Client: The target is the BolA protein from Tremellales: MSSSSSSTASSNTRQATRIPGPVETSIQQKIIENFEPVLLRVYNDSSKHAHHSAMRAQGGGNGETHFAIHLVSPSFKGKTSIARHRMVNALLKDEFDNKGLHALSLRLKTPEEWEKEGGGEMR

My starting minibinder is: QFKFDLSEFNEILAVLEFKDGSIYVAFRDENGRKEIFYQREEESITFADEEEFYEKLNEIIAQQ

Predicted complex (target, then binder):
Amino acid sequence: MSSSSSSTASSNTRQATRIPGPVETSIQQKIIENFEPVLLRVYNDSSKHAHHSAMRAQGGGNGETHFAIHLVSPSFKGKTSIARHRMVNALLKDEFDNKGLHALSLRLKTPEEWEKEGGGEMR
Amino acid sequence: QFKFDLSEFNEILAVLEFKDGSIYVAFRDENGRKEIFYQREEESITFADEEEFYEKLNEIIAQQ
């Protein structure tokens, strides 16, 4: 029952409430609607980049400029990594063009690939 | 091995192949944004800001 991964249960008060902003919400909704994910994790990395272009005043303060997405979806079966990235970048074009997204990191796997990498490695 | 087909990339700007087998492809995507693809991890970063793209690319070069 007790697991080895319990050492970092939460970022604040053990995974207490986190309120995503409008850009994160839009990303999650679009991905859920288009990829029916087995796993979806959206990480807001904007605070790690506040010292760069975002420190220039306005963009640096909104907190939604840099995201990382880990997505496991059967929709990626039979598609190369580049084709998968193309699909997601096209889906999120408005966030780049109009909503202040400065950088997007993508890790896009099929359920089978994800299981090989750790999700199902142990039985 | 670590070889893969480069024909899928829209407009290749640089291919970095390191002695440890790491391969990074810097390219311009169909929307005109610059991306870095990490071949081993099969991950990418897409940048709206060209300054951040070059900063990241230089960071990768320096890690060797």

Consultant: All structures and binding outcomes here are computed predictions, not measurements.

Client: The first step is R33K, in binder strand 3, where R33 lies against target F96 and forms a salt bridge with target D97. Should I prioritize it?

Consultant: No, predicted binding falls sharply. The variant has no reliable placement, so contacts cannot explain why so mild a change hurts. The start remains the incumbent, our best design so far.

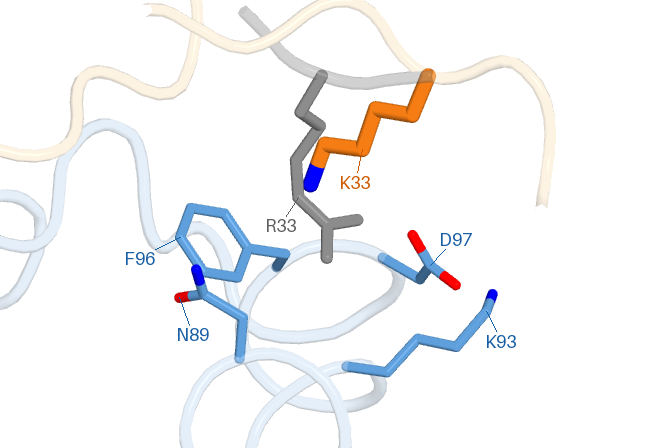
R33K overlaid on the incumbent's pose, with the old side chain gray, the new one orange, and target residues including F96 and D97 blue. Each close-up shows one of several predicted models, with close polar atoms joined by dashes; the text counts only contacts that most of the models share.

Client: Take E8Q, E42L, S44L and E51W. Binder E8 hydrogen-bonds to target T80 and R86, E42 to target S81; S44 meets target H85 and L106, and E51 grazes target S53. Upgrade or downgrade?

Consultant: A large predicted downgrade. W51 reaches target H52 and L44 keeps its backbone bond, but Q8 trades its bonds for one to target I82's backbone, and L42 makes only glancing contact. Lost polar contacts may be responsible.

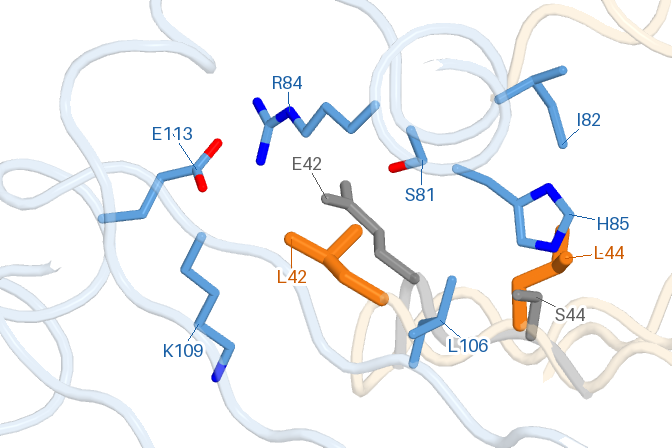
E42L and S44L near target S81, H85 and L106.

Client: Binder loop residue D49 only brushes target H102. Does D49F tighten or loosen the modelled complex?

Consultant: It tightens the modelled complex, and F49 joins the incumbent. The ring rests against target H102, probably covering surface that the short, charged aspartate cannot.

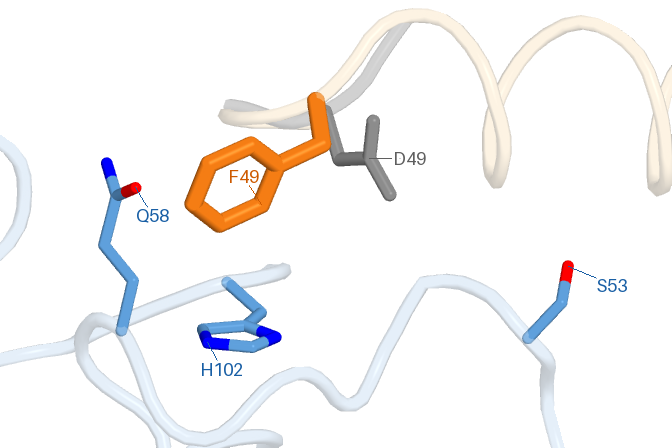
D49F near target S53, Q58 and H102.

Client: Should I prioritize F9I, E35F, S44D and E55S? Binder F9 touches target I82, E35 hydrogen-bonds to target N89, S44 to target H85 and L106, and E55 skims target H52.

Consultant: No, expected binding drops steeply, with no dependable pose. Phenylalanine cannot reproduce E35's hydrogen bond, though any of these changes could contribute.

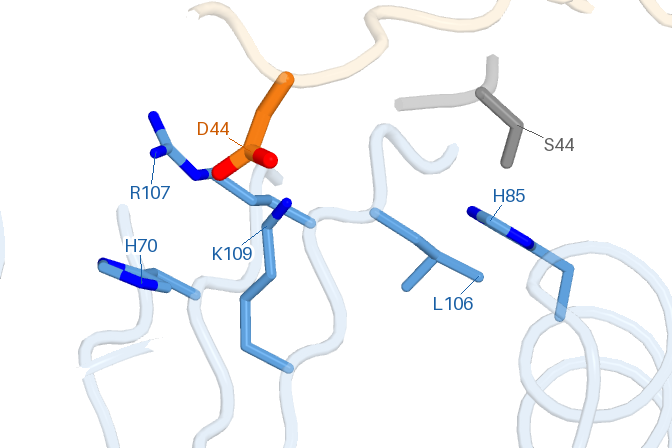
S44D overlaid on the incumbent's pose, near target H85 and L106.

Client: Is E30D, N31E, E35D and E52A an upgrade or a downgrade? Binder E30 pairs with target R86, N31 touches target K93, and E35 and E52 hydrogen-bond to target N89 and H66, respectively.

Consultant: A severe predicted downgrade, without a settled placement. The shorter aspartates may fall short of their partners, and alanine has no side-chain hydrogen bond to offer.

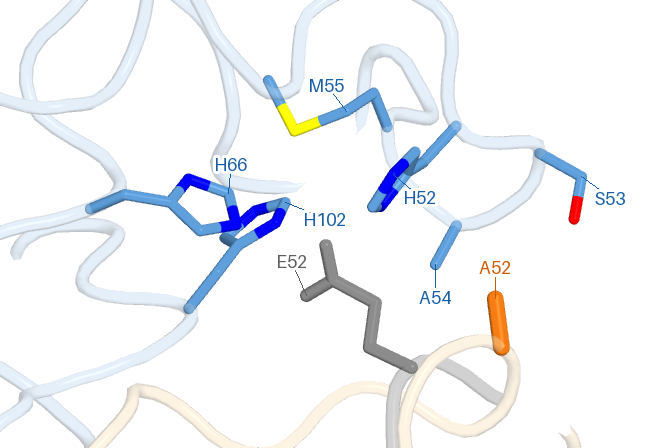
E52A overlaid on the incumbent's pose, near target H52 and H66.

Client: Do F27I, F37L and F49I tighten or loosen things? Binder F27 has no consistent target contact, F37 covers target S81, I82 and H85, and F49 meets target H102.

Consultant: They greatly loosen the modelled complex, leaving its arrangement uncertain. Removing these rings could cost both interface packing and support for the binder's own fold.

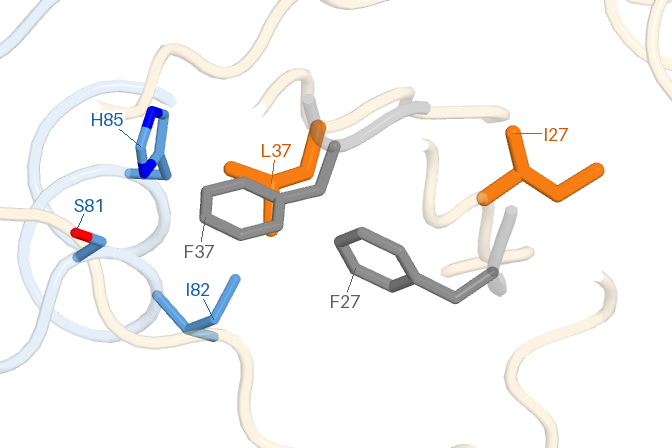
F37L and F27I overlaid on the incumbent's pose, near target S81, I82 and H85.

Client: Should I prioritize E8Y, R33V, E51I and E55H? Binder E8 contacts target T80, I82 and R86, and R33 target F96 and D97. Helix residues E51 and E55 hardly engage.

Consultant: No, predicted binding is far weaker, and no convincing complex emerges. Valine cannot form the salt bridge to target D97, which is one plausible cost.

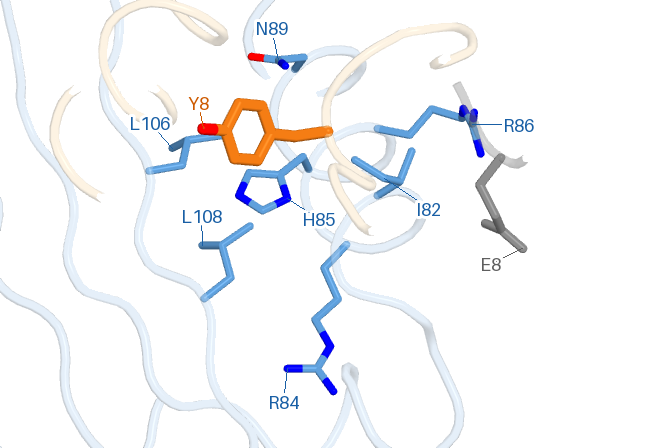
E8Y overlaid on the incumbent's pose, near target I82 and R86.

Client: Consider F9L, E43K, E51V and E55K. Binder F9 sits on target I82 and E43 forms a salt bridge with target R107, while the other two make little contact. Upgrade or downgrade?

Consultant: A major downgrade in the model. K43 puts positive charge beside target R107, and binder L9 and E8 lose packing on target I82, although binder F4 gains some. Repulsion and poorer packing probably both matter.

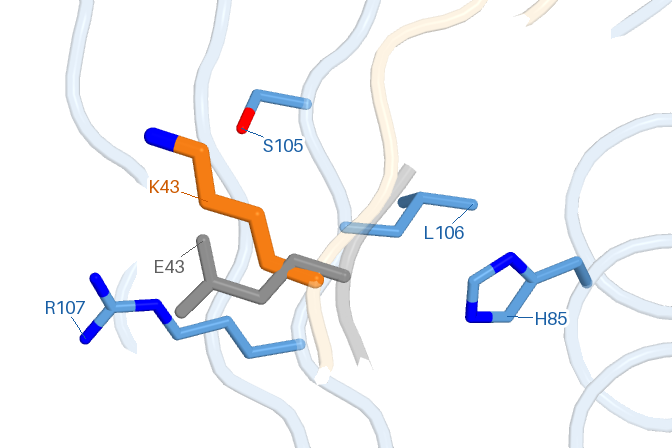
E43K near target S105, L106 and R107.

Client: Do N31W, T46W and E55Q tighten or loosen the complex? Binder N31 meets target K93 and E55 grazes target H52. T46, in strand 4, touches target F96 and hydrogen-bonds to target N89 and the L104 backbone.

Consultant: The computed complex is much looser, with no trustworthy pose. Tryptophan may be too bulky where the two proteins' strands pair, but this step does not isolate it.

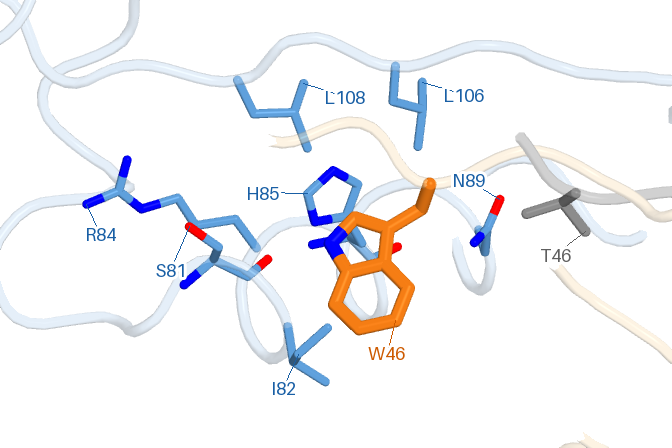
T46W overlaid on the incumbent's pose, near target H85 and N89.

Client: Should I prioritize R33W, F47L and E52H? Binder R33 engages target F96 and D97, F47 lies on target A103, and E52 hydrogen-bonds to target H66.

Consultant: No, expected binding falls a long way. With the placement unresolved, losing the positive charge facing target D97 is only a candidate explanation.

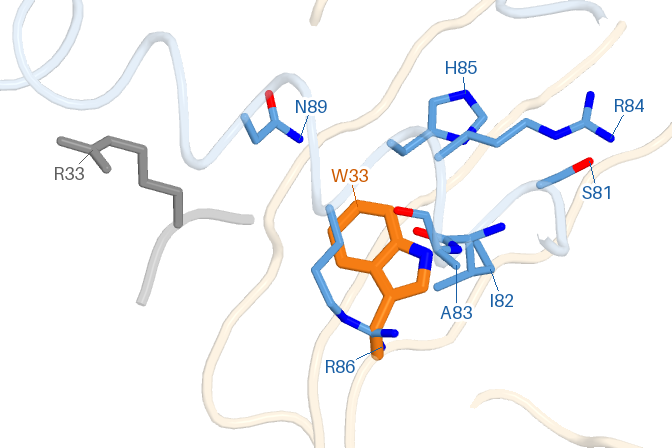
R33W overlaid on the incumbent's pose, near target H85, R86 and N89.

Client: What about D29N, R33K and E43T? Binder D29, in strand 2, brushes target N89, while R33 and E43 form salt bridges with target D97 and R107. Upgrade or downgrade?

Consultant: A predicted upgrade, and all three enter the incumbent. K33 keeps arginine's contacts, and T43 touches target R107 without the bridge. N29 still only brushes target N89, but binder N31 gains a hydrogen bond to that residue's backbone, perhaps because the loop settles differently. Since R33K fares badly alone on the starting design, context seems to matter.

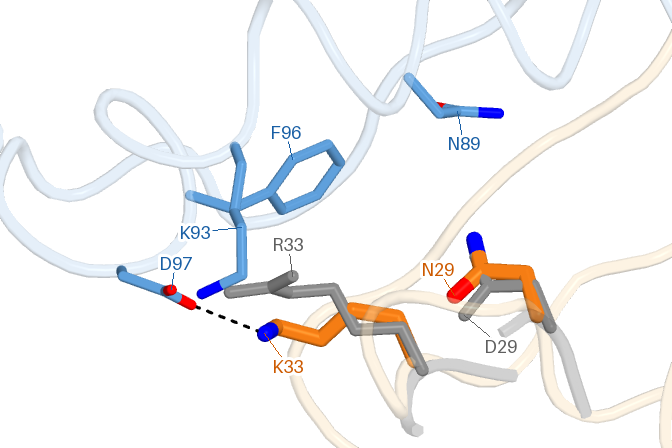
R33K and D29N near target N89, K93, F96 and D97.

Client: Do E35Q, S44P and E51L tighten or loosen it? Binder E35 hydrogen-bonds to target N89, and S44 to target H85 and the L106 backbone. E51 has no regular partner.

Consultant: They loosen the modelled complex drastically, and its geometry is uncertain. Proline lacks both a backbone NH and serine's hydroxyl, so disrupted strand pairing is a reasonable suspicion.

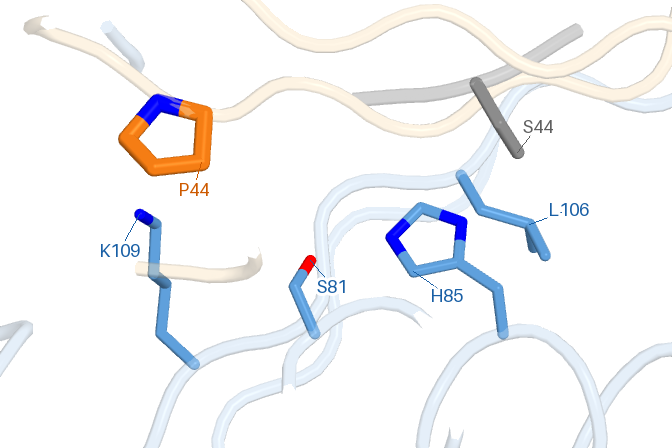
S44P overlaid on the incumbent's pose, near target H85 and L106.

Client: Should I prioritize K33R, I45K and F49Y? Binder K33 meets target F96 and D97, I45 rests on target S105, and F49 on target H102.

Consultant: No, predicted binding drops heavily. R33 keeps the same partners, but K45 and Y49 scarcely reach theirs, and binder E35 loses its bond to target N89. Weaker packing along strand 4 and the following loop may be the cause.

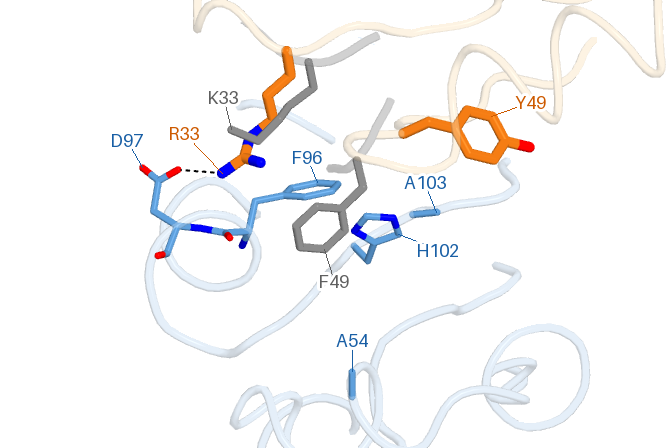
K33R and F49Y near target F96, D97 and H102.

Client: Binder loop residue A48 nestles against target H102, their backbones hydrogen-bonded. Is A48K an upgrade or a downgrade?

Consultant: On this incumbent, a large predicted downgrade. There is no reliable pose, so the contacts offer no explanation.

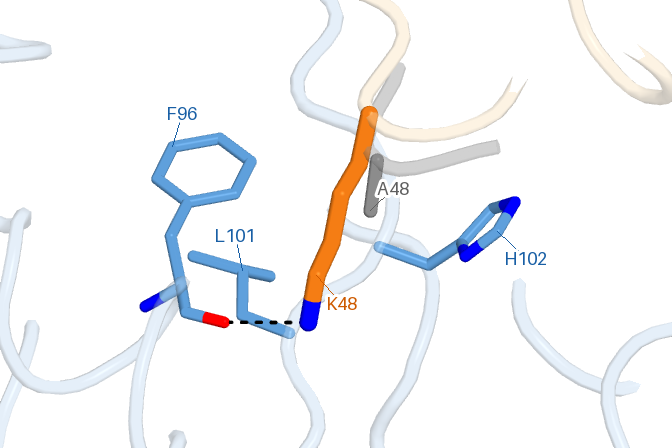
A48K near target F96, L101 and H102.

Client: Do K33R, E42D and E52Q tighten or loosen the complex? Binder K33 contacts target F96 and D97, E42 target S81 and H85, and E52 target H66.

Consultant: The modelled complex loosens greatly, and the binder shifts. D42 pairs with target K109, but R33 keeps only its salt bridge and Q52 leaves target H66. The new charge pair apparently cannot offset the losses.

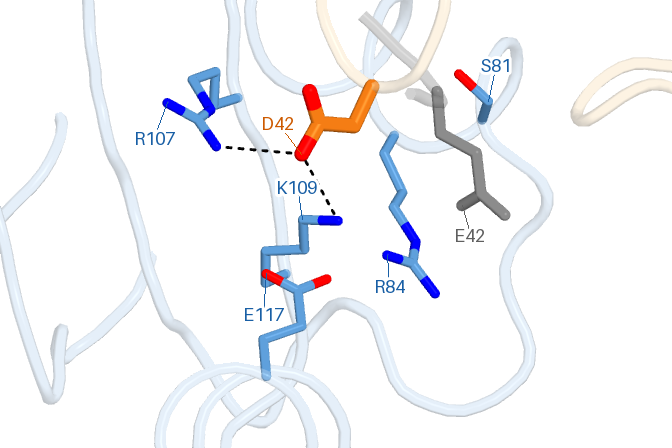
E42D near target S81, R107 and K109.

Client: Should I prioritize N31Q, E51Y and E52T? Binder N31 bonds to target N89's backbone and touches target K93, E51 lacks a steady partner, and E52 bonds to target H66.

Consultant: No, computed binding is much poorer, with no clear placement. Altered side-chain lengths at 31 and 52 could put both hydrogen bonds out of reach.

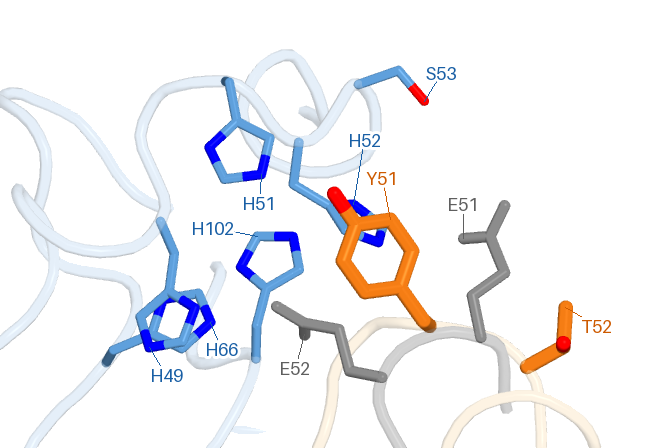
E52T and E51Y overlaid on the incumbent's pose, near target H52 and H66.

Client: Take E8Q, E30N and F37G. Binder E8 contacts target T80, I82 and R86, E30 pairs with target R86, and F37 covers target S81, I82 and H85. Upgrade or downgrade?

Consultant: A steep predicted downgrade, without a credible pose. Losing a ring and two negative charges probably removes much of the hold on this target helix.

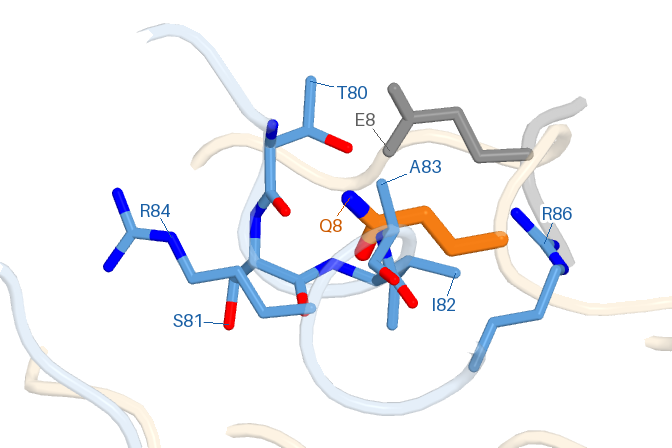
E8Q overlaid on the incumbent's pose, near target T80, I82 and R86.

Client: Do E30M, E42D, F47M and E51D tighten or loosen it? Binder E30 pairs with target R86, E42 meets target S81 and H85, F47 touches target A103, and E51 has no lasting contact.

Consultant: They loosen it severely in the model, leaving the placement unresolved. Methionine cannot keep the salt bridge to target R86, though the other changes may share the blame.

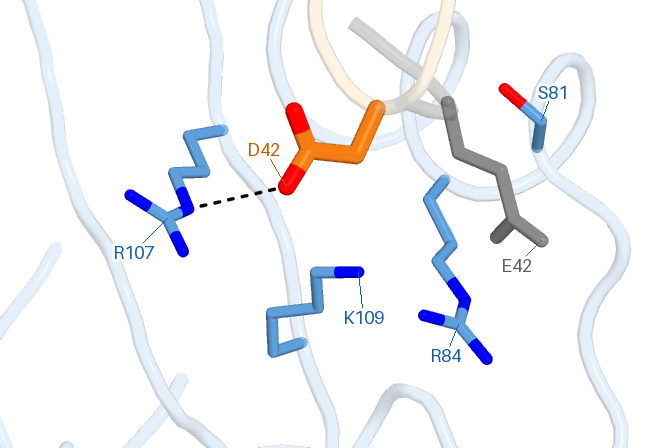
E42D near target S81, R84, R107 and K109.

Client: Should I prioritize S7A, F37Y, Y38N and A48K? Binder S7 and Y38 have no consistent target contact, F37 covers target S81, I82 and H85, and A48 meets target H102.

Consultant: Yes, predicted binding rises, and all four are kept. Y37 preserves the ring's packing and adds a hydrogen bond to target S81. K48 retains its hold on target H102, lies against target F96 and bonds to that residue's backbone. A7 and N38 stay out of the interface. The added contacts plausibly help, but A48K alone is a predicted downgrade, so no single change earns the credit.

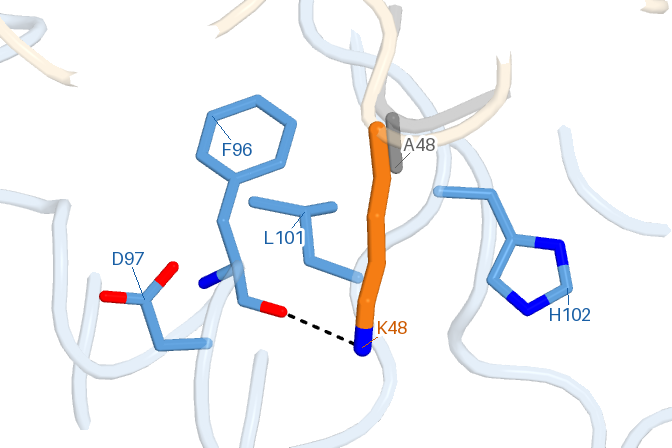
A48K near target F96, D97, L101 and H102.

Client: Which design is best overall?

Consultant: The one carrying S7A, D29N, R33K, F37Y, Y38N, E43T, A48K and D49F. Its interface is confidently modelled, and its predicted binding is far better than the start's: QFKFDLAEFNEILAVLEFKDGSIYVAFRNENGKKEIYNQREETSITFKFEEEFYEKLNEIIAQQ

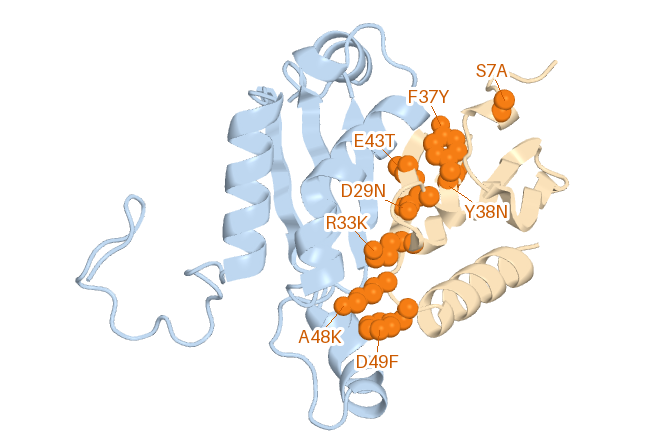
The whole final complex, with the target pale blue, the binder pale orange, and side chains that differ from the start as orange spheres.

Client: What does this target want from a binder?

Consultant: The predictions favor pairing with its strand edge, through backbone bonds from binder 44, 46 and 48 to target L106, L104 and H102. Small hydroxyl side chains at 44 and 46 add bonds to target H85 and N89. Aromatic rings flank this pairing: binder F9 and Y37 on the helix around target I82, and F47 and F49 on target A103 and H102. Only F49's benefit is shown in isolation.

Around these, the predictions favor glutamates at binder 8, 30, 35 and 52, facing target T80, R86, N89 and H66, asparagine at 31, and a positive residue at 33 facing target D97. In the final model, binder E42 and E51 also pair with target K109 and R56.

They disfavor variants with proline at 44, bulk at 46, positive charge beside target R107, lost rings or shortened glutamates, though that evidence comes from combined changes. Lysines at 33 and 48 are favored only alongside other changes, so judge each in the design that will carry it.